Engineer: The RNase III domain of Coxiella burnetii ribonuclease 3 presents helices with greasy side chains bordered by charged ones. How does a minibinder cover the first kind while accommodating the second?

The target is: LNKLMERLGHQFNNLELLKIALTHRSSGADNNERLEFLGDSVLGFIIASELYQRRPQAREGDLSRMRASMVNGDELAQMSTKLGINEYLQLGVGEQKSGGKRRRSILADALEAIVGAIYIDAG

The starting binder is: MTKFAKHVEEYLEYEKKRDMSGFSEEEREIAETFSSAIKKVNELYIKDKGMRGPYKLVLKILVNFKKEPLKPHNQSPEYKKLAINVLNS

Analyst: We can compare each candidate with the parent, the best design so far. All structures and binding effects here are a model's presumably reasonable guesses, not measurements.

Engineer: Binder Leu62 rests against target Ile46. Is valine in its place bad news for binding?

Analyst: Yes, very bad news in the prediction. No reliable pose emerges; the shorter, beta-branched valine may fit this helix poorly. Leucine stays.

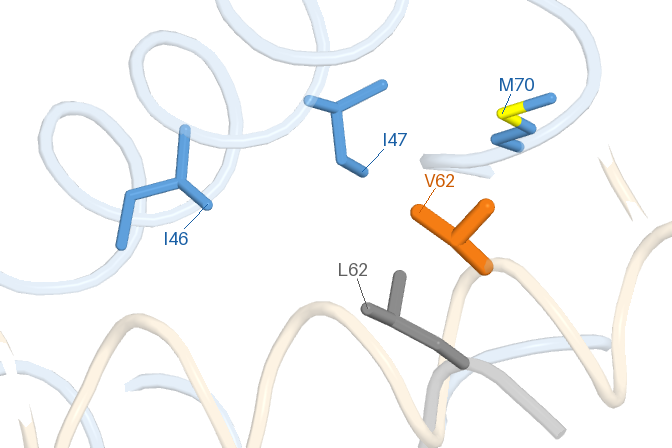
Valine (new, orange) in place of Leu62 (old, gray), with target Ile46, Ile47 and Met70 (blue). Throughout, dashed lines are the polar contacts of just the one model drawn; the description keeps to bonds found in a majority of the models.

Engineer: Binder Pro54 touches target Ile118, and binder Asn64 hydrogen-bonds to target Glu75. What's the effect of phenylalanine in place of both?

Analyst: Positive, with a large predicted gain, making this the parent. Phe54 meets target Val42, Ile118 and Tyr119, while Phe64 meets Glu75, Gln78 and Met79. Both rings probably bury more surface, though their contributions aren't separated here.

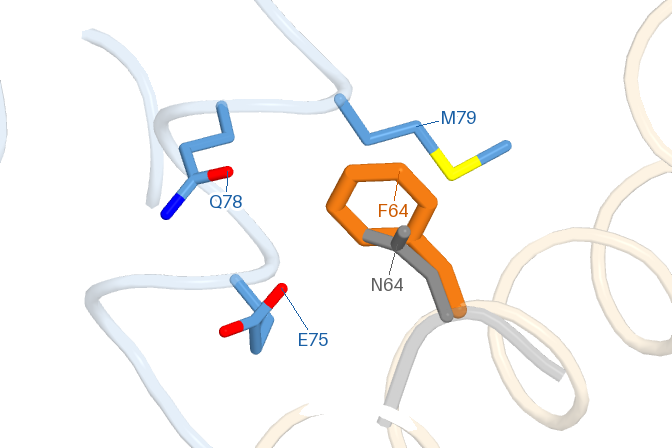
Phenylalanine in place of Asn64, with target Glu75, Gln78 and Met79.

Engineer: Gly50, in a binder loop, grazes target Ala122. Is lysine tolerated in its place?

Analyst: Yes, with predicted affinity about unchanged. Lysine hydrogen-bonds to the backbone of target Gly123, perhaps merely replacing water. The parent stays.

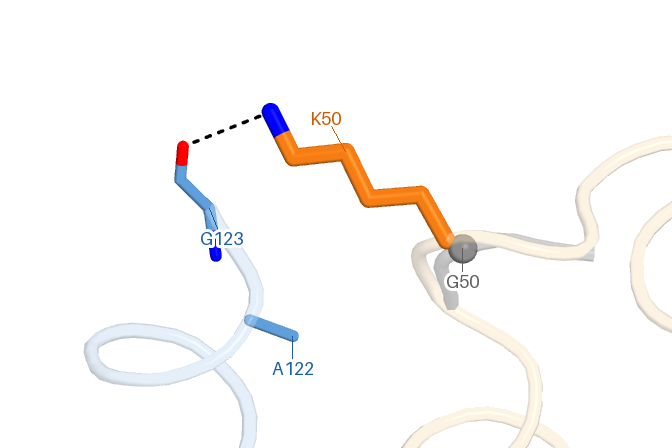
Lysine in place of Gly50, with target Ala122 and Gly123.

Engineer: Binder Glu29 pairs with target Arg54 and Arg55 and touches Met66. Is binding stronger with aspartate in its place, plus leucine in place of Phe64, which covers target Glu75, Gln78 and Met79?

Analyst: No, it's modelled as equivalent, and neither swap is kept. Aspartate retains both salt bridges and leucine still reaches Glu75 and Met79, which apparently suffices.

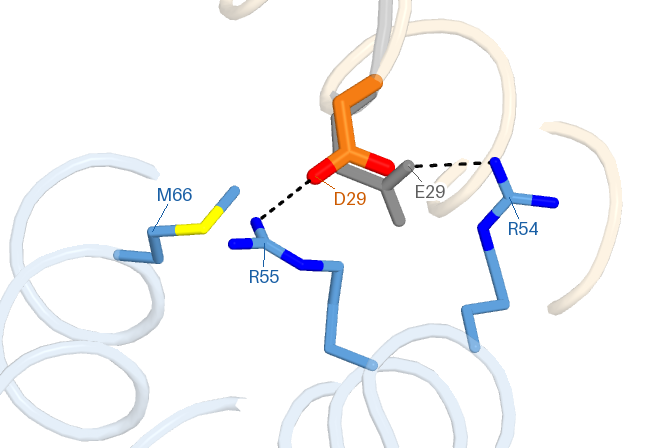
Aspartate in place of Glu29, with target Arg54, Arg55 and Met66.

Engineer: With serine in place of Gly50, beside target Ala122, does the binder hold on any differently?

Analyst: Not really, in the prediction. Serine also only brushes Ala122, so glycine stays.

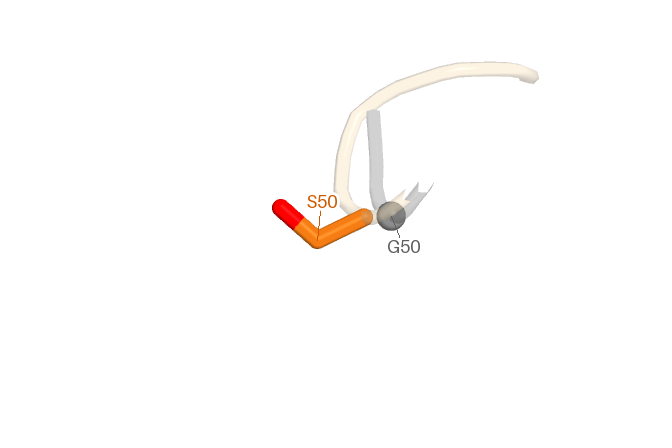
Serine in place of Gly50, with no target residue close enough to draw.

Engineer: Binder Thr33 nestles against target Glu50, Leu51 and Met70. True or false: glutamine in its place weakens binding.

Analyst: True, predicted binding falls sharply, with no dependable pose. The longer side chain may not fit this snug spot. Threonine stays.

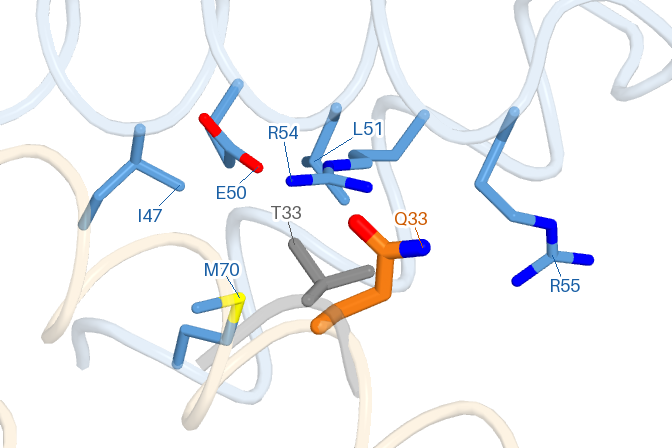
Glutamine in place of Thr33, with target Glu50, Leu51, Met70 and neighbours.

Engineer: Is leucine in place of Phe64 bad news on its own, given the ring's contacts with target Glu75, Gln78 and Met79?

Analyst: No, it's predicted to be neither good nor bad. Leucine loses Gln78 but keeps the others, suggesting that a medium-sized hydrophobic group is enough. The parent keeps phenylalanine.

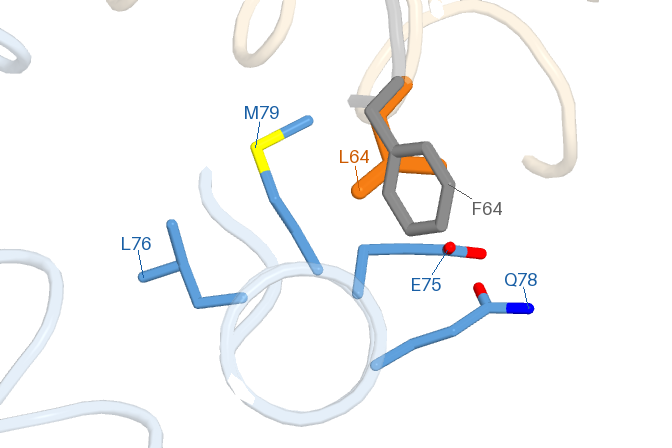
Leucine in place of Phe64, with target Glu75, Leu76, Gln78 and Met79.

Engineer: What's the effect of valine in place of Phe54, which spans target Val42, Ile118 and Tyr119?

Analyst: Negative, as computed, so phenylalanine stays. Valine reaches only Tyr119 and probably leaves the patch underfilled, even though nearby binder residues pick up contacts.

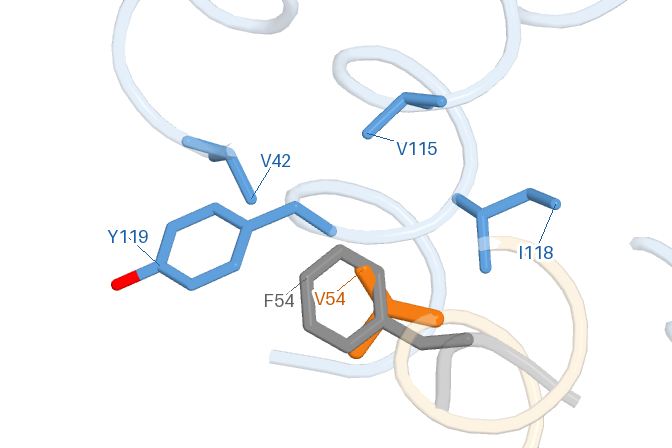
Valine in place of Phe54, with target Val42, Val115, Ile118 and Tyr119.

Engineer: Binder Glu29 pairs with target Arg54 and Arg55, and binder Ala37 touches target Glu50. Are histidine in place of Glu29 and glutamine in place of Ala37 tolerated?

Analyst: No, much of the predicted affinity is lost, and both are dropped. Without a credible pose, lost charge pairing and crowding at position 37 are only possibilities, and neither swap can be singled out.

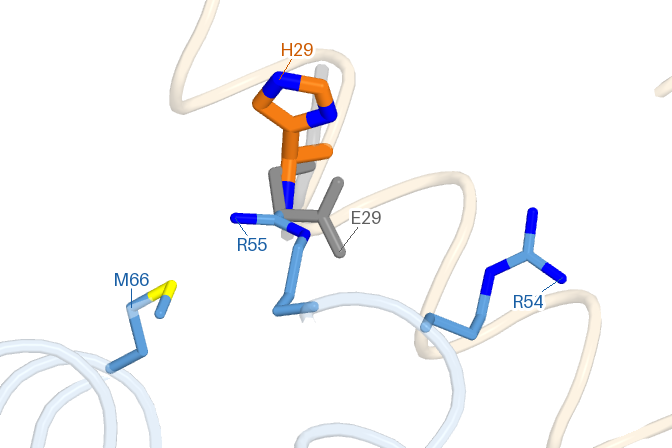
Histidine in place of Glu29, with target Arg54, Arg55 and Met66.

Engineer: Binder Phe65 lies against target Val71, Asn72, Glu75 and Leu76. Does leucine in its place make a stronger binder?

Analyst: Yes, stronger in the prediction, and this becomes the parent. Leucine here contacts just Leu76. It may fit more comfortably, but the contacts alone don't explain the gain.

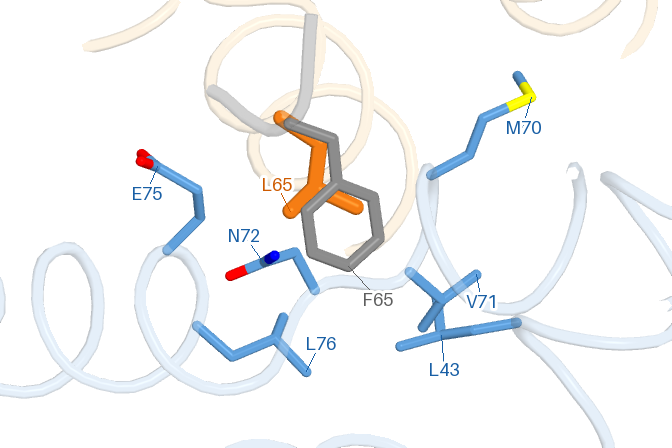
Leucine in place of Phe65, with target Val71, Asn72, Glu75, Leu76 and neighbours.

Engineer: Binder Glu29 still pairs with the two target arginines, while binder Leu62 now only skims target Ile46 and Ile47. True or false: tyrosine in place of Glu29 with phenylalanine in place of Leu62 weakens binding.

Analyst: False; modelled binding barely shifts, and the parent stays. Tyrosine lies along the arginines and hydrogen-bonds to the backbone of target Leu51, while phenylalanine meets target Leu43, Ile46 and Ile47. Added packing may offset the lost salt bridges.

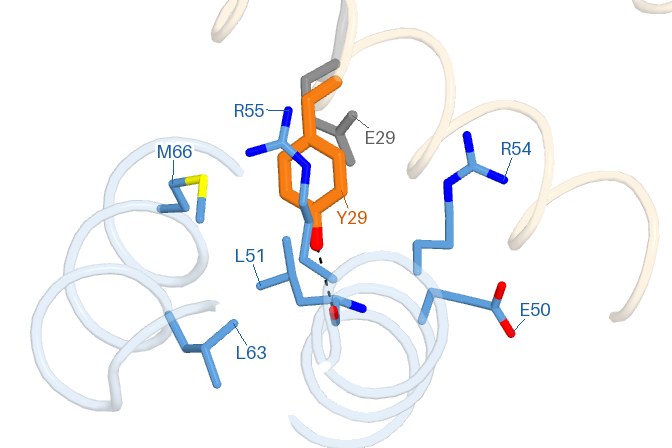
Tyrosine in place of Glu29, with target Leu51, Arg54, Arg55, Met66 and neighbours.

Engineer: Binder Leu57 touches target Leu8 and Val115; binder Ile61 touches target Leu43, Met79 and Leu111. Does the hold change with tyrosine in place of Leu57 and valine in place of Ile61?

Analyst: Not appreciably, as computed, so neither is kept. Tyrosine adds target Ile114 and Ile118, and valine keeps isoleucine's partners. Touching more residues apparently needn't help.

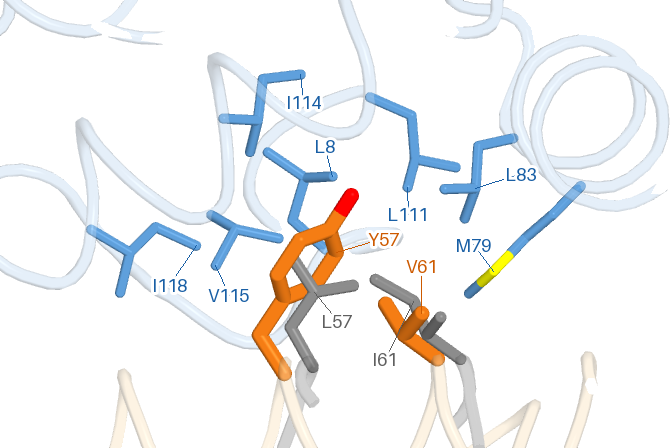
Tyrosine in place of Leu57 and valine in place of Ile61, with target Leu8, Met79, Leu111, Val115 and neighbours.

Engineer: Binder Pro69 and Ile84 make no lasting target contact. Is isoleucine in place of Pro69, with glutamate in place of Ile84, bad news?

Analyst: No, it's predicted to be good news, and both enter the parent. Ile69 reaches target Met70, while Glu84 stays off the interface. New packing or removing a proline from the helix could help, but neither swap is assessed alone.

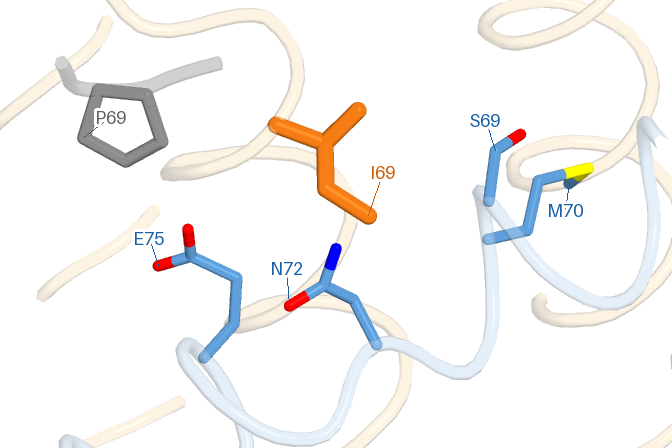
Isoleucine in place of Pro69, the old binder overlaid on the new pose, with target Ser69, Met70, Asn72 and Glu75.

Engineer: Binder Glu26 forms a salt bridge with target Arg65. What's the effect of aspartate in its place?

Analyst: Neutral, by prediction. The shorter side chain loses the bridge, suggesting that this pairing contributes little. Glutamate stays.

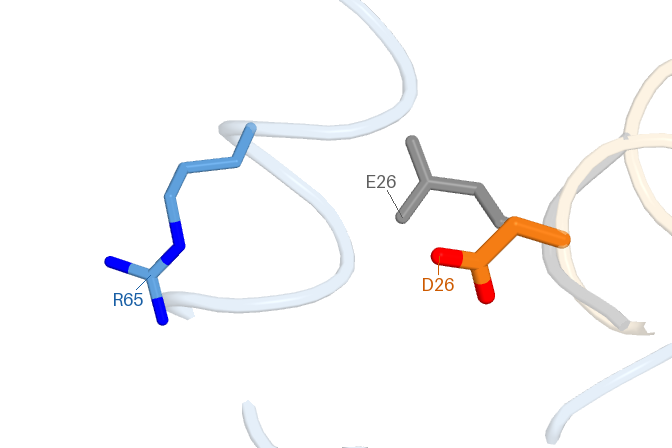
Aspartate in place of Glu26, with target Arg65.

Engineer: Binder Ile30 touches target Met70, and binder Met51 touches target Tyr119 and Ala122. Are valine in place of Ile30 and tyrosine in place of Met51 tolerated?

Analyst: Yes, with expected affinity about the same, so the parent stands. Both keep those contacts and tyrosine adds target Gly123, but binder Phe54 loses target Ile118. The small changes may cancel.

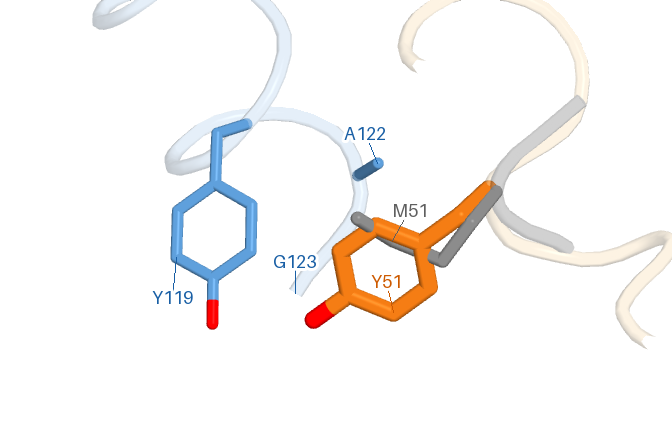
Tyrosine in place of Met51, with target Tyr119, Ala122 and Gly123.

Engineer: Take proline in place of Ile30, on target Met70, and histidine in place of Phe54, on target Val42, Ile118 and Tyr119. Is that candidate stronger?

Analyst: No, it's computed as equivalent and isn't kept. Proline still touches Met70. Histidine retains Val42 and Tyr119 and hydrogen-bonds to the backbone of target Val115, so its ring may fill space that valine cannot.

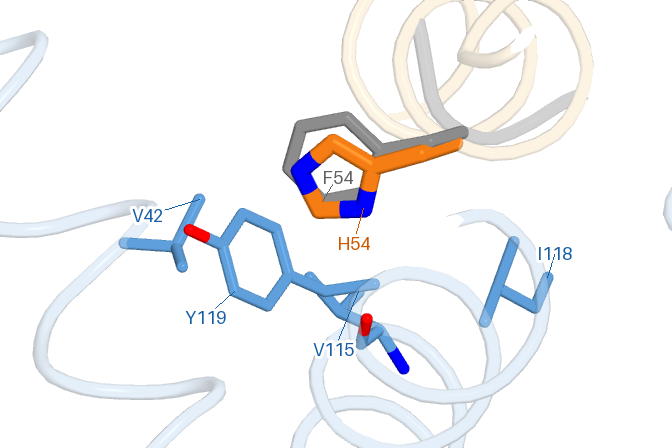
Histidine in place of Phe54, with target Val42, Val115, Ile118 and Tyr119.

Engineer: Binder Ile30 and Phe34 share target Met70, and the ring also touches target Ile47. True or false: leucine in place of Ile30 with asparagine in place of Phe34 weakens binding.

Analyst: True, it's predicted to be far weaker, with no trustworthy pose, and both are dropped. Since position 30 accepts valine and proline in other candidates, losing the hydrophobic ring is the likelier cause, though unproven.

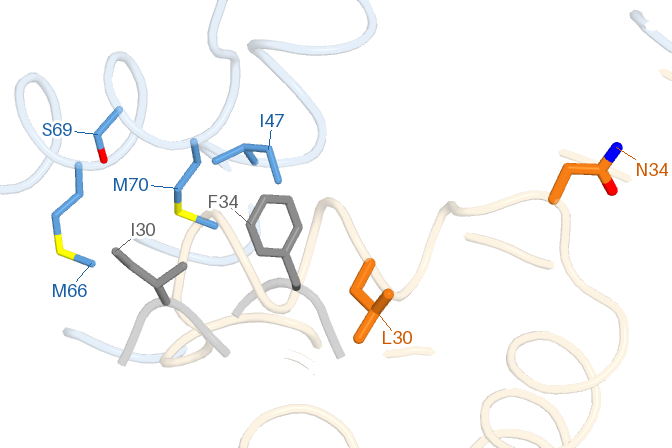
Leucine in place of Ile30 and asparagine in place of Phe34, overlaid on the parent's pose, with target Ile47, Met66, Ser69 and Met70.

Engineer: Binder Glu32 pairs with target Arg55. Does the hold change with methionine in its place, plus arginine in place of Phe34, over target Ile47 and Met70?

Analyst: Yes, the modelled hold is far weaker, and the parent stays. Methionine leans on target Arg54 with no salt bridge, and the new arginine scarcely reaches Met70. Charge probably suits that greasy patch poorly, although either swap could contribute.

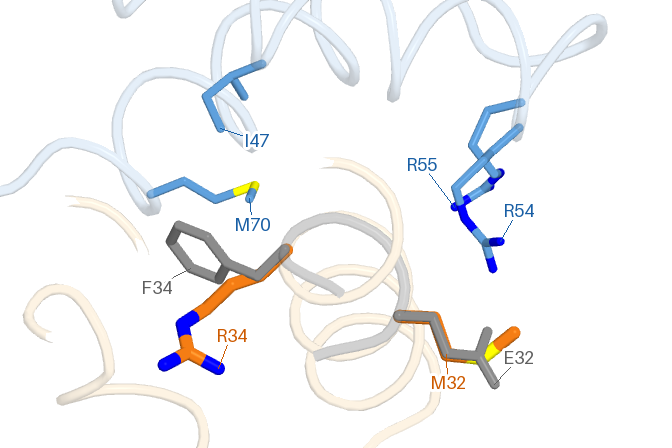
Arginine in place of Phe34 and methionine in place of Glu32, with target Ile47, Arg54, Arg55 and Met70.

Engineer: Which design comes out best overall?

Analyst: The one carrying Phe54, Phe64, Leu65, Ile69 and Glu84. It is predicted to bind far better than the start, with a confidently modelled interface.

Its sequence is: MTKFAKHVEEYLEYEKKRDMSGFSEEEREIAETFSSAIKKVNELYIKDKGMRGFYKLVLKILVFLKKEILKPHNQSPEYKKLAENVLNS

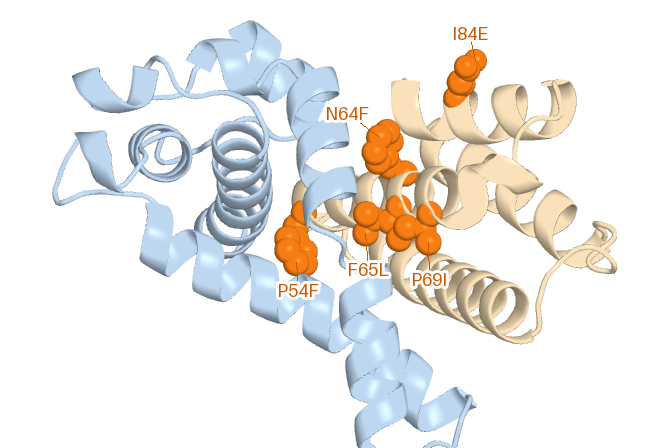
The final complex, with the target pale blue, the binder pale orange and side chains that differ from the start as orange spheres.

Engineer: So what does this target want from a binder?

Analyst: The predictions favor two helices laying well-fitted hydrophobic side chains across the site. On one, binder Thr33 appears to need compactness, and Phe34 supplies a nonpolar ring over target Ile47 and Met70.

On the other, they favor a ring at binder position 54 against target Val42 and Tyr119, leucine or perhaps phenylalanine at 62, either of those at 64, and leucine over phenylalanine at 65. Binder Leu57 and Ile61 fill the stretch between, and Ile69, favored together with Glu84, extends the cover to target Met70.

Around that core, binder Ser36 and Lys40 engage target Glu50, and binder glutamates face the target's arginines, though the salt bridge from position 26 looks dispensable. Binder loop positions 50 and 51 seem permissive. The predictions argue against valine at 54 or 62 and glutamine at 33. Less certainly, since these come with other swaps, they also disfavor polar or charged groups at 34, and histidine at 29 combined with glutamine at 37.